# Nanobody substitutions against an archaeal 8-oxo-dGTP diphosphatase

The target was 8-oxo-dGTP diphosphatase from a Candidatus Bathyarchaeota archaeon, a type of enzyme that breaks down oxidized nucleotides before they can enter DNA.

Target sequence: MPSTVPIPMITVAGGIIQKDDKILIAQRHRDDTHGLKWEFPGGTLKPDECGEDGVVREIMEELGIVVDVVCYYGSYTEPPLRILYYLLRYVSGEIRLTEHEQANWITKDELLDYDLLSGDLIIAQNLLSHPKNPLSR

Starting nanobody, 117 residues: EVQLVESGGGLVQPGGSLRLSCAASGGINVIRFMGWFRQAPGKEREFVAAIDSKVGVLAYADSVKGRFTISADNSKNTAYLQMNSLKPEDTAVYYCAKLIRSFYKDWGQGTLVTVSS

This is the structural model for those sequences.
């Protein structure tokens, strides 16, 4: 048991899932808060779970697909939340929705056509502002 | 459409206790990942407590740790904030909200807690 500070924040991990030149976005369930808005899929890390393991687990639980972690992309804090984002590579599996209304593979240029959660919009805008497309390969 | 309604506020003497409720309607699993916030006169709204009951994570602001307990009853689609050892500085309007990756929340009217002699 850590002898230090209690956990002042809850850590969430989101995945920017790449398949060829496309990324996966998912639409929140209509009955959820901010229902029908779009997001990068992910969820809350379990106690003592690292971000890489947590995001892979959440993607399997929510979408039924296997992904690999390519790298950490970025993060932001909106107390009590700390949100970590990872670039992920699609490996296998057919999408099976368990919590979302739908999911789409889209090109990076289509991101701002979607009504994203405001936190995910920050990430989307960052993806679009890069001189080179890190997802194009 | 998801709606969250706070209740249980009132006037209580220092050292007293209150239990706040946050009832959800119009949705599923709404209280699984939610938080309590409060706003005292002249101050910004601040975090109080949060729960993600699916993964078993709790968080509390330092000012309330050991005195407040957040919980959820999924069968009633209701979350609770048990507030013990109340102090005048706990006086505020208390709000519940679902925790999501958004800078804005759909705040309700809240429930007023006044701790005073």
């Amino acid at each position: 048991m850590p002898s230090t500070v209690p956990i002042p924040m809850i850590t969430v991990a989101g995945g920017i899932i790449q398949k060829d030149d496309k990324i996966l976005i998912a639409q929140r369930h209509r009955d959820d808060t901010h229902g029908l808005k779009w997001e990068f899929p992910g969820g809350t890390l379990k106690p003592d779970e690292c971000g890489e393991d947590g995001v892979v687990r959440e993607i399997m639980e929510e979408l039924g697909i296997v992904v690999d972690v390519v790298c950490y992309y970025g993060s932001y804090t909106e107390p009590p939340l700390r949100i970590l984002y990872y670039l992920l590579r699609y490996v296998s599996g057919e999408i099976r929705l368990t919590e979302h209304e739908q999911a789409n593979w889209i090109t990076k240029d289509e991101l701002l056509d979607y009504d994203l959660l405001s936190g995910d919009l920050i990430i989307a805008q960052n993806l679009l502002s890069h001189p080179k497309n890190p997802l194009s390969r | 459409e998801v709606q969250l309604v706070e209740s249980g506020g009132g006037l209580v003497q220092p050292g007293g206790s209150l239990r706040l409720s946050c009832a959800a309607s119009g949705g599923i699993n709404v209280i699984r990942f939610m938080g309590w916030f409060r706003q005292a006169p002249g101050k910004e709204r601040e975090f109080v407590a949060a729960i993600d009951s699916k993964v078993g994570v709790l968080a509390y602001a330092d000012s309330v740790k050991g005195r407040f307990t957040i919980s959820a009853d999924n069968s009633k689609n209701t979350a609770y904030l048990q507030m013990n050892s109340l102090k005048p500085e706990d006086t505020a309007v208390y709000y519940c909200a679902k925790l999501i990756r958004s800078f804005y929340k759909d705040w309700g009217q809240g429930t007023l807690v006044t701790v005073s002699s």

The site spanned strands carrying Ile10, Val12, Glu39, Thr44 and Leu81, helical segments carrying Glu58, Glu61 and Ser118, and loops that included Asp32, His34 and Pro80. Numbering runs sequentially along each chain, without an antibody numbering scheme.

All structures and binding effects here were computed, and none was tested in the lab. Each variant was made from the running best, initially the starting nanobody, and compared with it.

1. The first variant changed isoleucine 28 to serine in CDR1, and valine 55 to asparagine and alanine 59 to serine in CDR2. The isoleucine had grazed target His29 and Asp31, the valine had rested against Thr44 and Lys46, and the alanine against Ile10. The combination was predicted to be tolerated, but with no gain it was not kept. The binder's Asn55 hydrogen-bonded to target Thr44, Arg57 and Glu58, while its Ser59 stayed against Ile10 and its Ser28 made no lasting contact. The new bonds may only have repaid the cost of taking polar groups out of water.

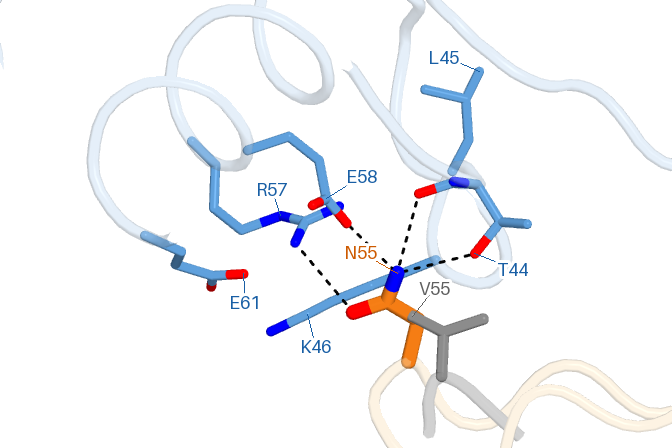
Valine 55 to asparagine near target Thr44, Lys46, Arg57 and Glu58, with the old side chain gray, the new one orange and target residues blue. The close-ups each come from a single predicted structure, whose polar contacts are dashed; a bond that most other predictions lack is treated as absent in the text.

2. Arginine 101 to tyrosine altered a CDR3 residue that formed salt bridges with target Glu39 and Asp120, hydrogen-bonded to the backbones of Phe40 and Gly119, and lay against Ile83. Predicted binding was weaker, and the arginine stayed. The tyrosine settled against target Val12, Gly42 and Gly43 and hydrogen-bonded to Thr44, but the salt bridges were gone. A neutral ring was probably a poor replacement for a positive charge among acidic side chains.

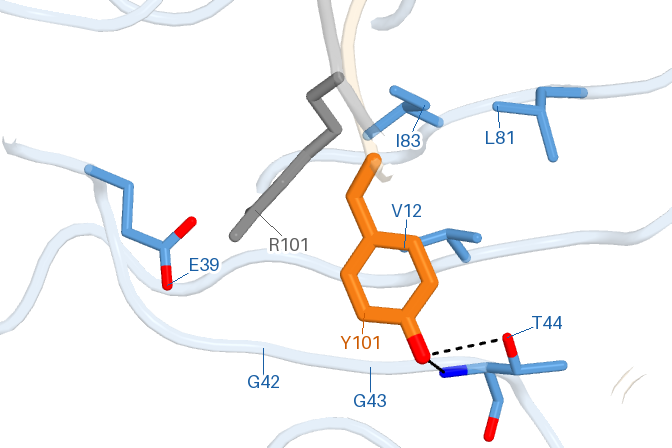
Arginine 101 to tyrosine, with target Val12, Glu39, Gly42, Gly43 and Thr44.

3. Next came phenylalanine 33 to tyrosine in CDR1, glycine 56 to threonine in CDR2 and lysine 98 to arginine in CDR3. The phenylalanine had sat on a hydrophobic patch of target Ile10, Val12 and Leu81. The glycine had skimmed Pro47, and the lysine had paired with Asp32 and leaned on Thr33. Predicted affinity was far lower, and the variant, which could not be placed reliably on the target, was dropped. A hydroxyl on the hydrophobic patch or the loss of a flexible glycine might have been responsible, but the substitutions could not be judged separately.

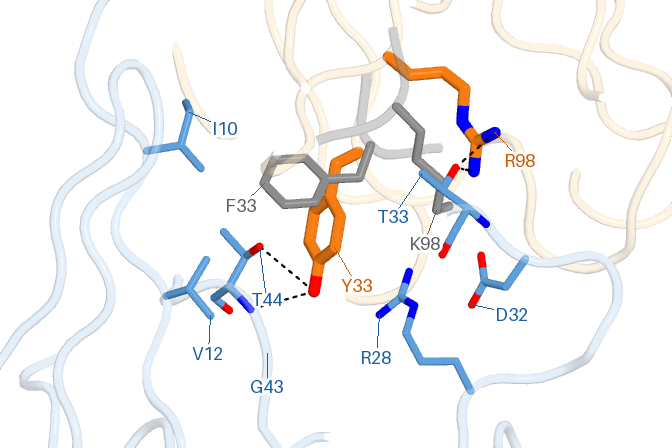
Phenylalanine 33 to tyrosine and lysine 98 to arginine, with target Ile10, Val12, Asp32 and Thr33.

4. Aspartate 52 to glutamine lengthened and neutralized a CDR2 side chain that touched and hydrogen-bonded to target Thr44. Predicted affinity hardly moved, so the running best stood. Glutamine kept both interactions, although the binder's Lys54 lost its salt bridge to target Glu99. This suggested that the negative charge at position 52 was dispensable, at least when the replacement could still reach the threonine.

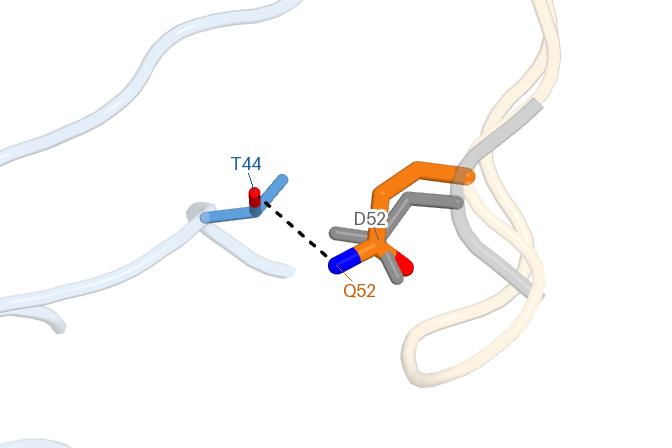
Aspartate 52 to glutamine beside target Thr44.

5. In CDR3, tyrosine 104 to aspartate replaced a ring that lay against target Ser118. The substitution was predicted to be advantageous, and this variant became the running best. The aspartate hydrogen-bonded to both the side chain and the backbone of Ser118 and contacted His34. Nearby, the binder's Arg101 gained contact with target Val12 and Gly14, while its Lys98 lost the salt bridge to Asp32. Target Ser118 lies at the start of a helix, where exposed backbone NH groups often welcome a carboxylate, which may explain the gain.

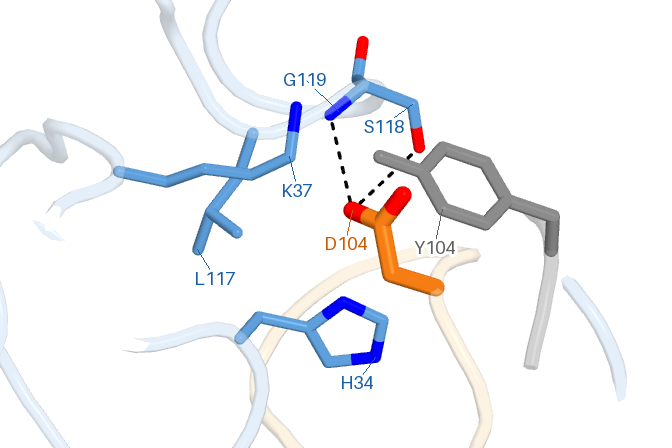
Tyrosine 104 to aspartate, with target His34, Leu117, Ser118 and Gly119.

6. This variant combined phenylalanine 33 to leucine, aspartate 52 to glutamate and aspartate 104 to tyrosine. The old residues had engaged, respectively, the target's hydrophobic patch, Thr44, and His34 and Ser118. Together the changes were predicted to be tolerated, and the running best was unchanged. The leucine retained target Ile10 and Leu81, the glutamate touched Thr44 without a hydrogen bond, and the tyrosine only brushed His34. The binder's Lys54 gained salt bridges to target Glu58 and Glu61, which perhaps helped offset the lost bonds to Ser118.

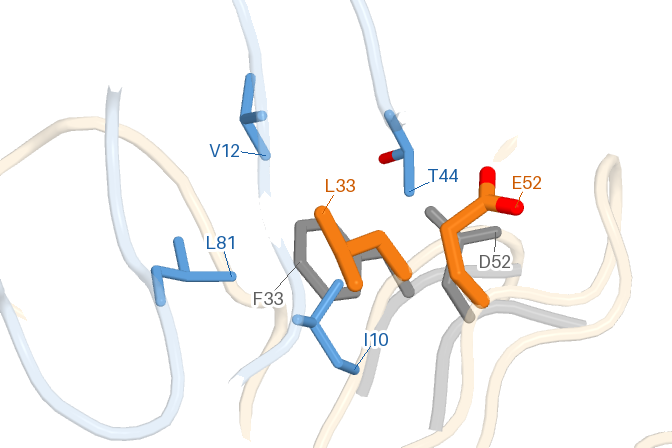
Phenylalanine 33 to leucine and aspartate 52 to glutamate, with target Ile10, Val12, Thr44 and Leu81.

7. Leucine 99 to histidine changed a CDR3 residue that, in the running best, made only glancing contact with target Pro80. The substitution was predicted to be severely damaging and was set aside, with no dependable arrangement of the complex emerging. So light a contact did not explain so large an effect. Histidine may have sat poorly among the binder residues that surrounded it in this design.

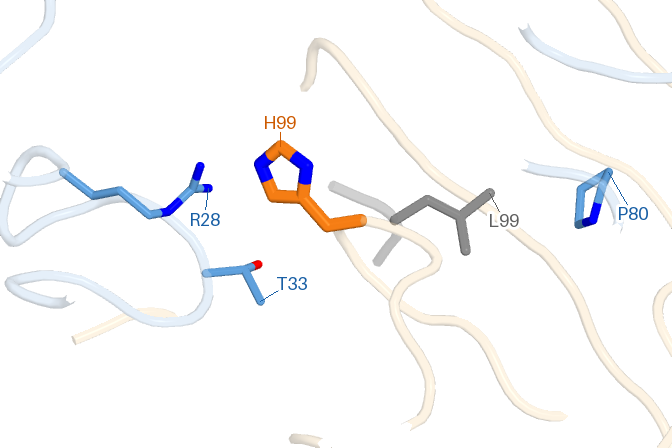
Leucine 99 to histidine, with target Arg28, Thr33 and Pro80.

8. Three CDR3 substitutions came together: isoleucine 100 to valine, phenylalanine 103 to tyrosine and aspartate 104 to serine. The isoleucine had contacted target Arg28, Thr33, His34 and Leu117, the phenylalanine had covered Tyr76, Glu78, Gly119 and Ile122, and the aspartate had bonded to Ser118. Predicted binding was weaker, so none was retained. The valine reached only Thr33 and His34, the tyrosine kept Tyr76 and Ile122 and made a backbone bond to Ser118, and the serine scarcely met His34. Losing the aspartate's hydrogen bonds was a plausible cost, though this variant did not isolate it.

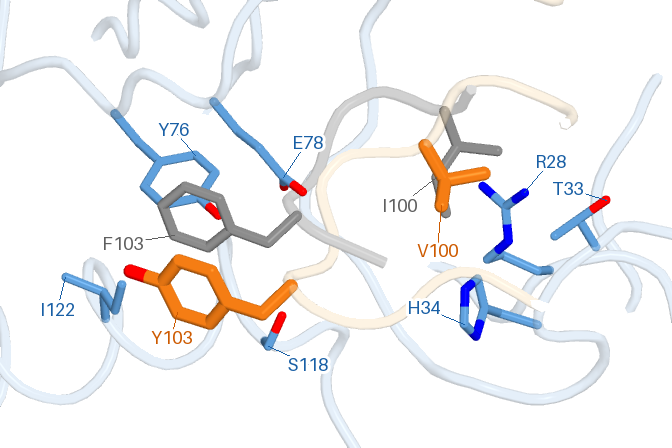
Phenylalanine 103 to tyrosine and isoleucine 100 to valine, with target Arg28, Thr33, His34, Tyr76 and Ile122.

9. Aspartate 106 to threonine removed a charge at the end of CDR3, in light contact with target Thr33 and His34. Predicted affinity was about the same, and the aspartate remained. The threonine was equally peripheral, while the binder's Ser102 lost a hydrogen bond to target Ser118. In this design, little seemed to depend on the charge at position 106.

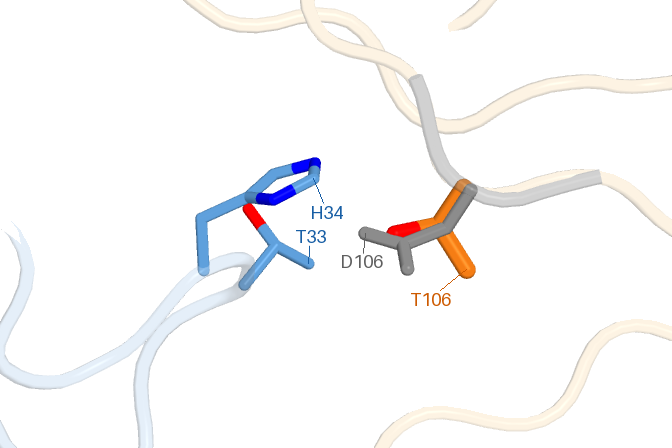
Aspartate 106 to threonine near target Thr33 and His34.

10. Alanine 50 to serine added a hydroxyl to a CDR2 residue that sat against target Pro80. This was predicted to be damaging and was not adopted. The serine made only faint contact with Ile10 and Pro80, and the binder's Ile28 came away from target Asp31, although salt bridges formed elsewhere. The hydroxyl probably found no good partner between those nonpolar side chains.

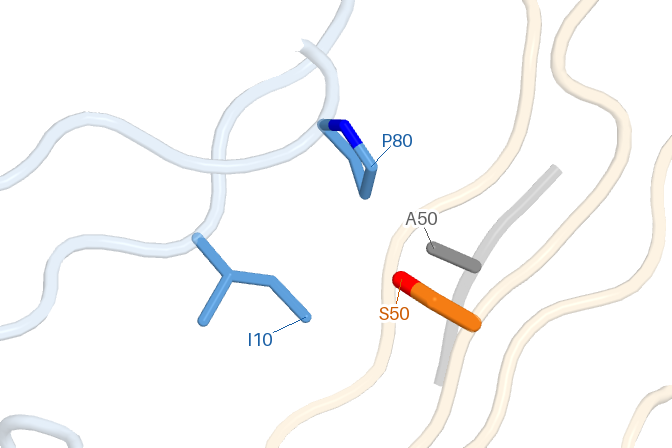
Alanine 50 to serine, with target Ile10 and Pro80.

11. Isoleucine 51 to leucine reshaped a CDR2 side chain at the fringe of target Ile10. The exchange was predicted to be neutral, leaving the running best in place. Leucine was just as marginal a contact, as might be expected for a conservative change outside the main interface. The binder's Lys54 again picked up salt bridges to target Glu58 and Glu61, with no evident benefit.

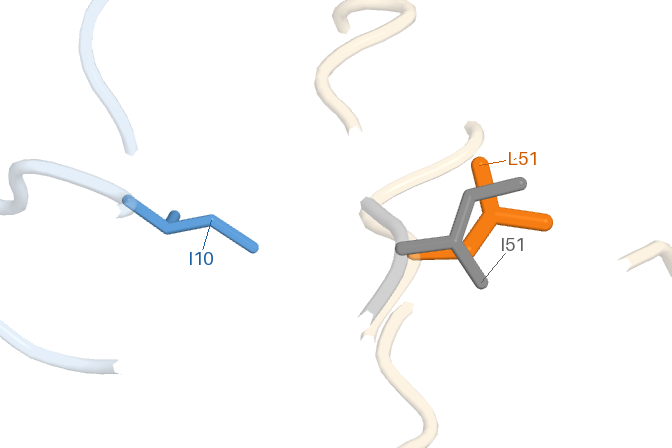
Isoleucine 51 to leucine near target Ile10.

12. Aspartate 52 to phenylalanine put an aromatic ring where the binder had hydrogen-bonded to target Thr44. Predicted binding was far weaker, no trustworthy model of the complex was obtained, and the variant was discarded. Glutamine and glutamate had both been accommodated here, so the likely trouble was a rigid, bulky side chain with no polar group to offer the threonine.

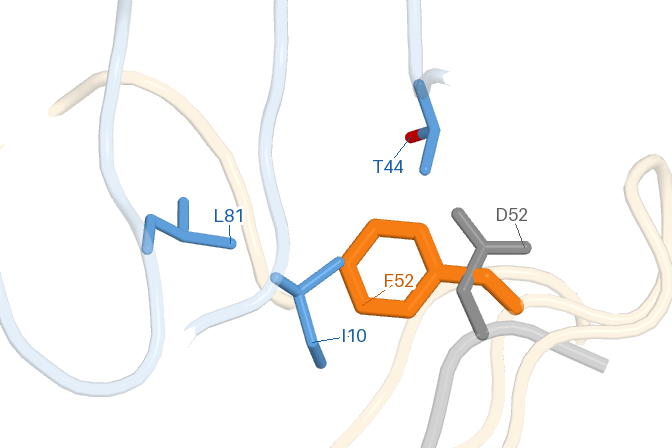
Aspartate 52 to phenylalanine, with target Ile10, Thr44 and Leu81.

13. Lysine 54 to arginine preserved the charge of a CDR2 residue that, in the running best, hovered at the edge of target Glu61 and Glu99. It was predicted to be tolerated without improvement, and the lysine stayed. The arginine formed a salt bridge with Glu61. Such pairs had come and gone at this position without tracking the outcome, perhaps because water competes well for charges at an interface rim.

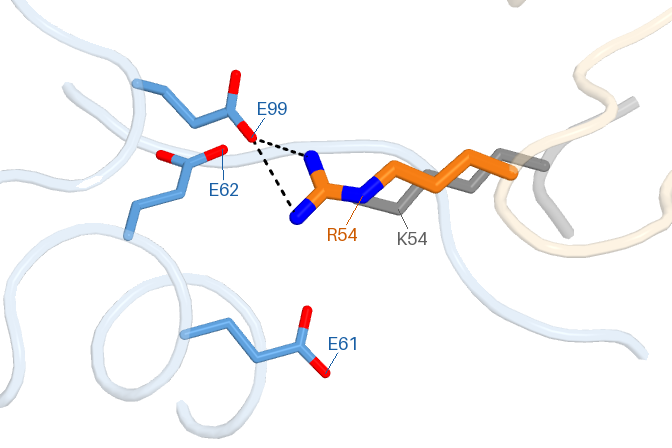
Lysine 54 to arginine, with target Glu61, Glu62 and Glu99.

14. Aspartate 52 to asparagine and valine 55 to isoleucine were combined with aspartate 104 to alanine. The first two positions had contacted target Thr44, with the valine also reaching Lys46, and the third had engaged His34 and Ser118. The set was predicted to be strongly damaging and was rejected. Its placement on the target was too uncertain to read new contacts. Alanine could not make the aspartate's side-chain bonds to Ser118, but the CDR2 changes may also have contributed.

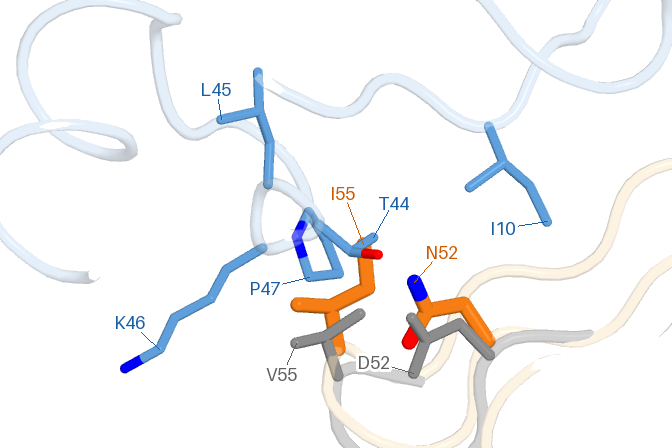
Valine 55 to isoleucine and aspartate 52 to asparagine, with the variant laid onto the earlier design's pose near target Thr44, Lys46 and Pro47.

15. Another combination took isoleucine 28 to asparagine, aspartate 52 to tyrosine and alanine 59 to valine. In the running best, the isoleucine touched target Asp31 and shared a backbone hydrogen bond with it, the aspartate bonded to Thr44, and the alanine lay against Pro8 and Ile10. Predicted affinity fell sharply, and with no credible bound structure the variant went no further. Tyrosine at position 52 was a natural suspect after the phenylalanine result, although the other substitutions could not be cleared.

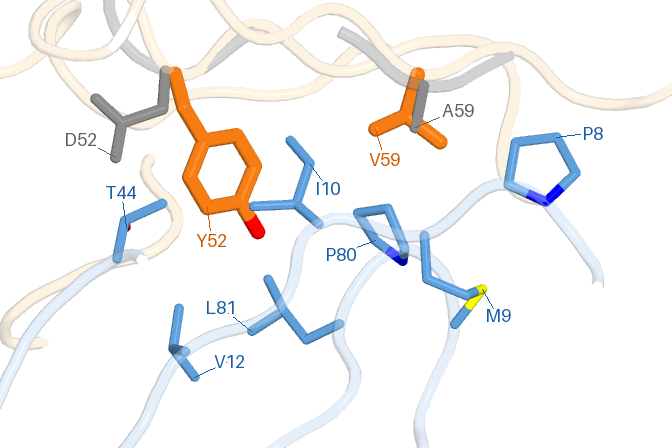
Aspartate 52 to tyrosine and alanine 59 to valine, with the variant laid onto the earlier design's pose near target Pro8, Ile10 and Thr44.

16. Aspartate 104 to alanine was then tried alone, removing the carboxylate that bonded to target Ser118 beside His34. Predicted binding was weaker, and the aspartate was retained. Alanine only grazed those residues, and the binder's Ile100 lost contact with target Arg28. This supported the inference that the bonds to Ser118 were useful. The decline was smaller than in variant 14, suggesting that the CDR2 substitutions had added to the damage there.

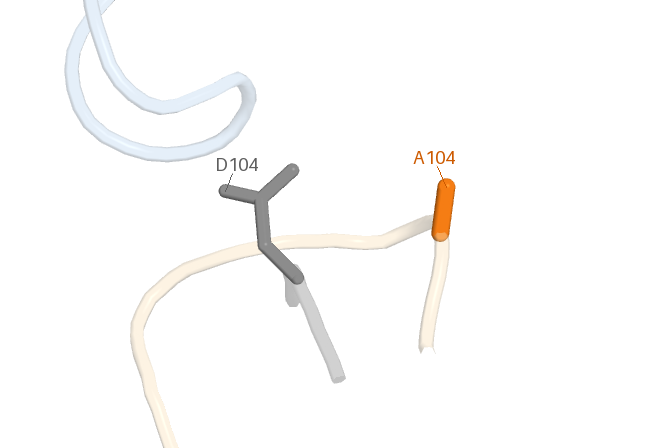
Aspartate 104 to alanine, with the old binder laid onto the new pose and no target residue close enough to be drawn.

17. Phenylalanine 103 to glycine removed a CDR3 ring that had covered target Tyr76, Glu78, Gly119 and Ile122. Predicted affinity was higher, making this the running best. The glycine made only slight contact with Glu78, Leu81 and Ile83. The binder's Arg101 gained contact with target Gly43 and its Lys54 paired with Glu58 and Glu61, while its Ser102 lost hydrogen bonds to Ser118 and Gly119. These contacts did not clearly explain the gain, but glycine may have let the loop settle in a way that a ring hindered.

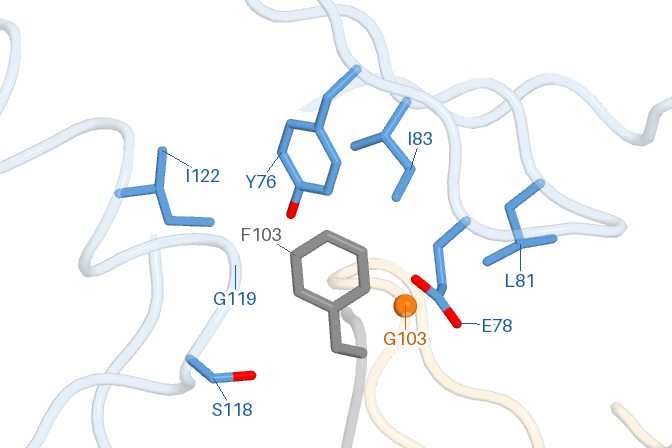
Phenylalanine 103 to glycine, with target Tyr76, Glu78, Leu81, Ile83 and Ile122.

18. Phenylalanine 33 to leucine was joined by leucine 99 to histidine and isoleucine 100 to threonine. The phenylalanine had covered target Ile10, Val12 and Leu81, the leucine had brushed Pro80, and the isoleucine had contacted Arg28, His34 and Leu117. The combination was predicted to be advantageous, and all three were carried forward. The new leucine touched Val12, the histidine rested on Pro80, and the threonine kept its predecessor's partners while adding Thr33. The binder's Lys98 also regained its salt bridge to target Asp32. No single substitution could take the credit, but the contrast with variant 7 suggested that histidine needed different neighbors, perhaps the smaller residues now at binder positions 33, 100 or 103.

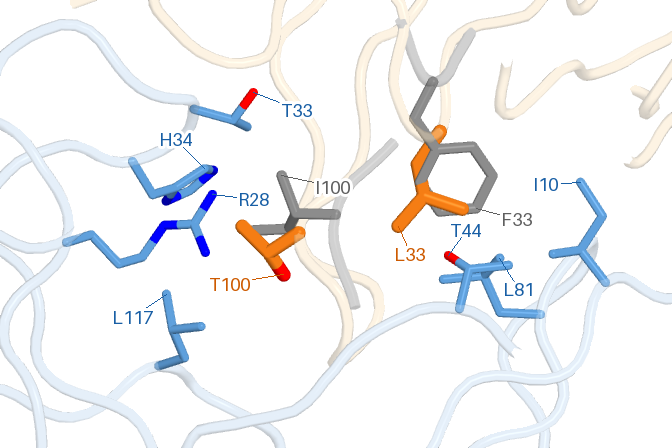
Isoleucine 100 to threonine and phenylalanine 33 to leucine, with target Ile10, Arg28, Thr33, His34, Leu81 and Leu117.

Variant 18 was the overall best, with a confidently modelled interface and far stronger predicted binding than the starting nanobody. It differed from the start by Leu33, His99, Thr100, Gly103 and Asp104.

Final sequence: EVQLVESGGGLVQPGGSLRLSCAASGGINVIRLMGWFRQAPGKEREFVAAIDSKVGVLAYADSVKGRFTISADNSKNTAYLQMNSLKPEDTAVYYCAKHTRSGDKDWGQGTLVTVSS

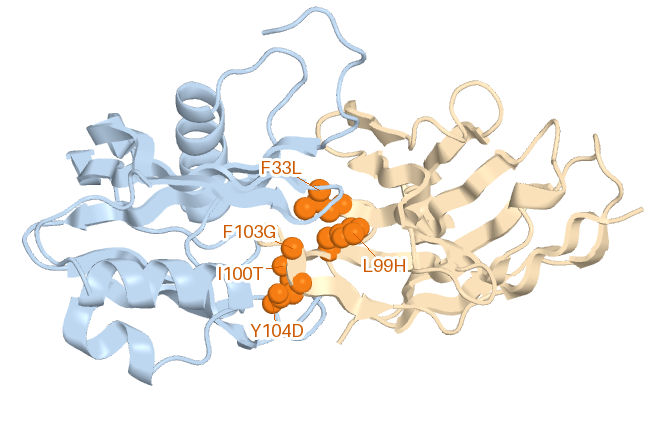
The whole final complex, with the target pale blue, the binder pale orange and side chains that differ from the start as orange spheres.

Against this target, the predictions favored a CDR3 with well-placed charges and limited bulk. The binder's Arg101 supplied a positive charge to an acidic region, pairing with target Glu39 and Glu62 in the final model, and its Asp104 supplied hydrogen bonds to target Ser118. Glycine was preferred to phenylalanine at binder position 103. His99 and Thr100 were favored as a package with Leu33, against target Pro80, His34 and Val12 respectively.

In CDR2, the predictions favored a small nonpolar residue at position 50 against target Pro80, and a non-aromatic polar one at position 52 beside Thr44. They argued against a ring at 52, a hydroxyl at 50, tyrosine in place of the arginine at 101, alanine at 104, and histidine at 99 without accompanying changes. Extra polar contacts from binder positions 54 and 55 brought no predicted gain in the variants that substituted them.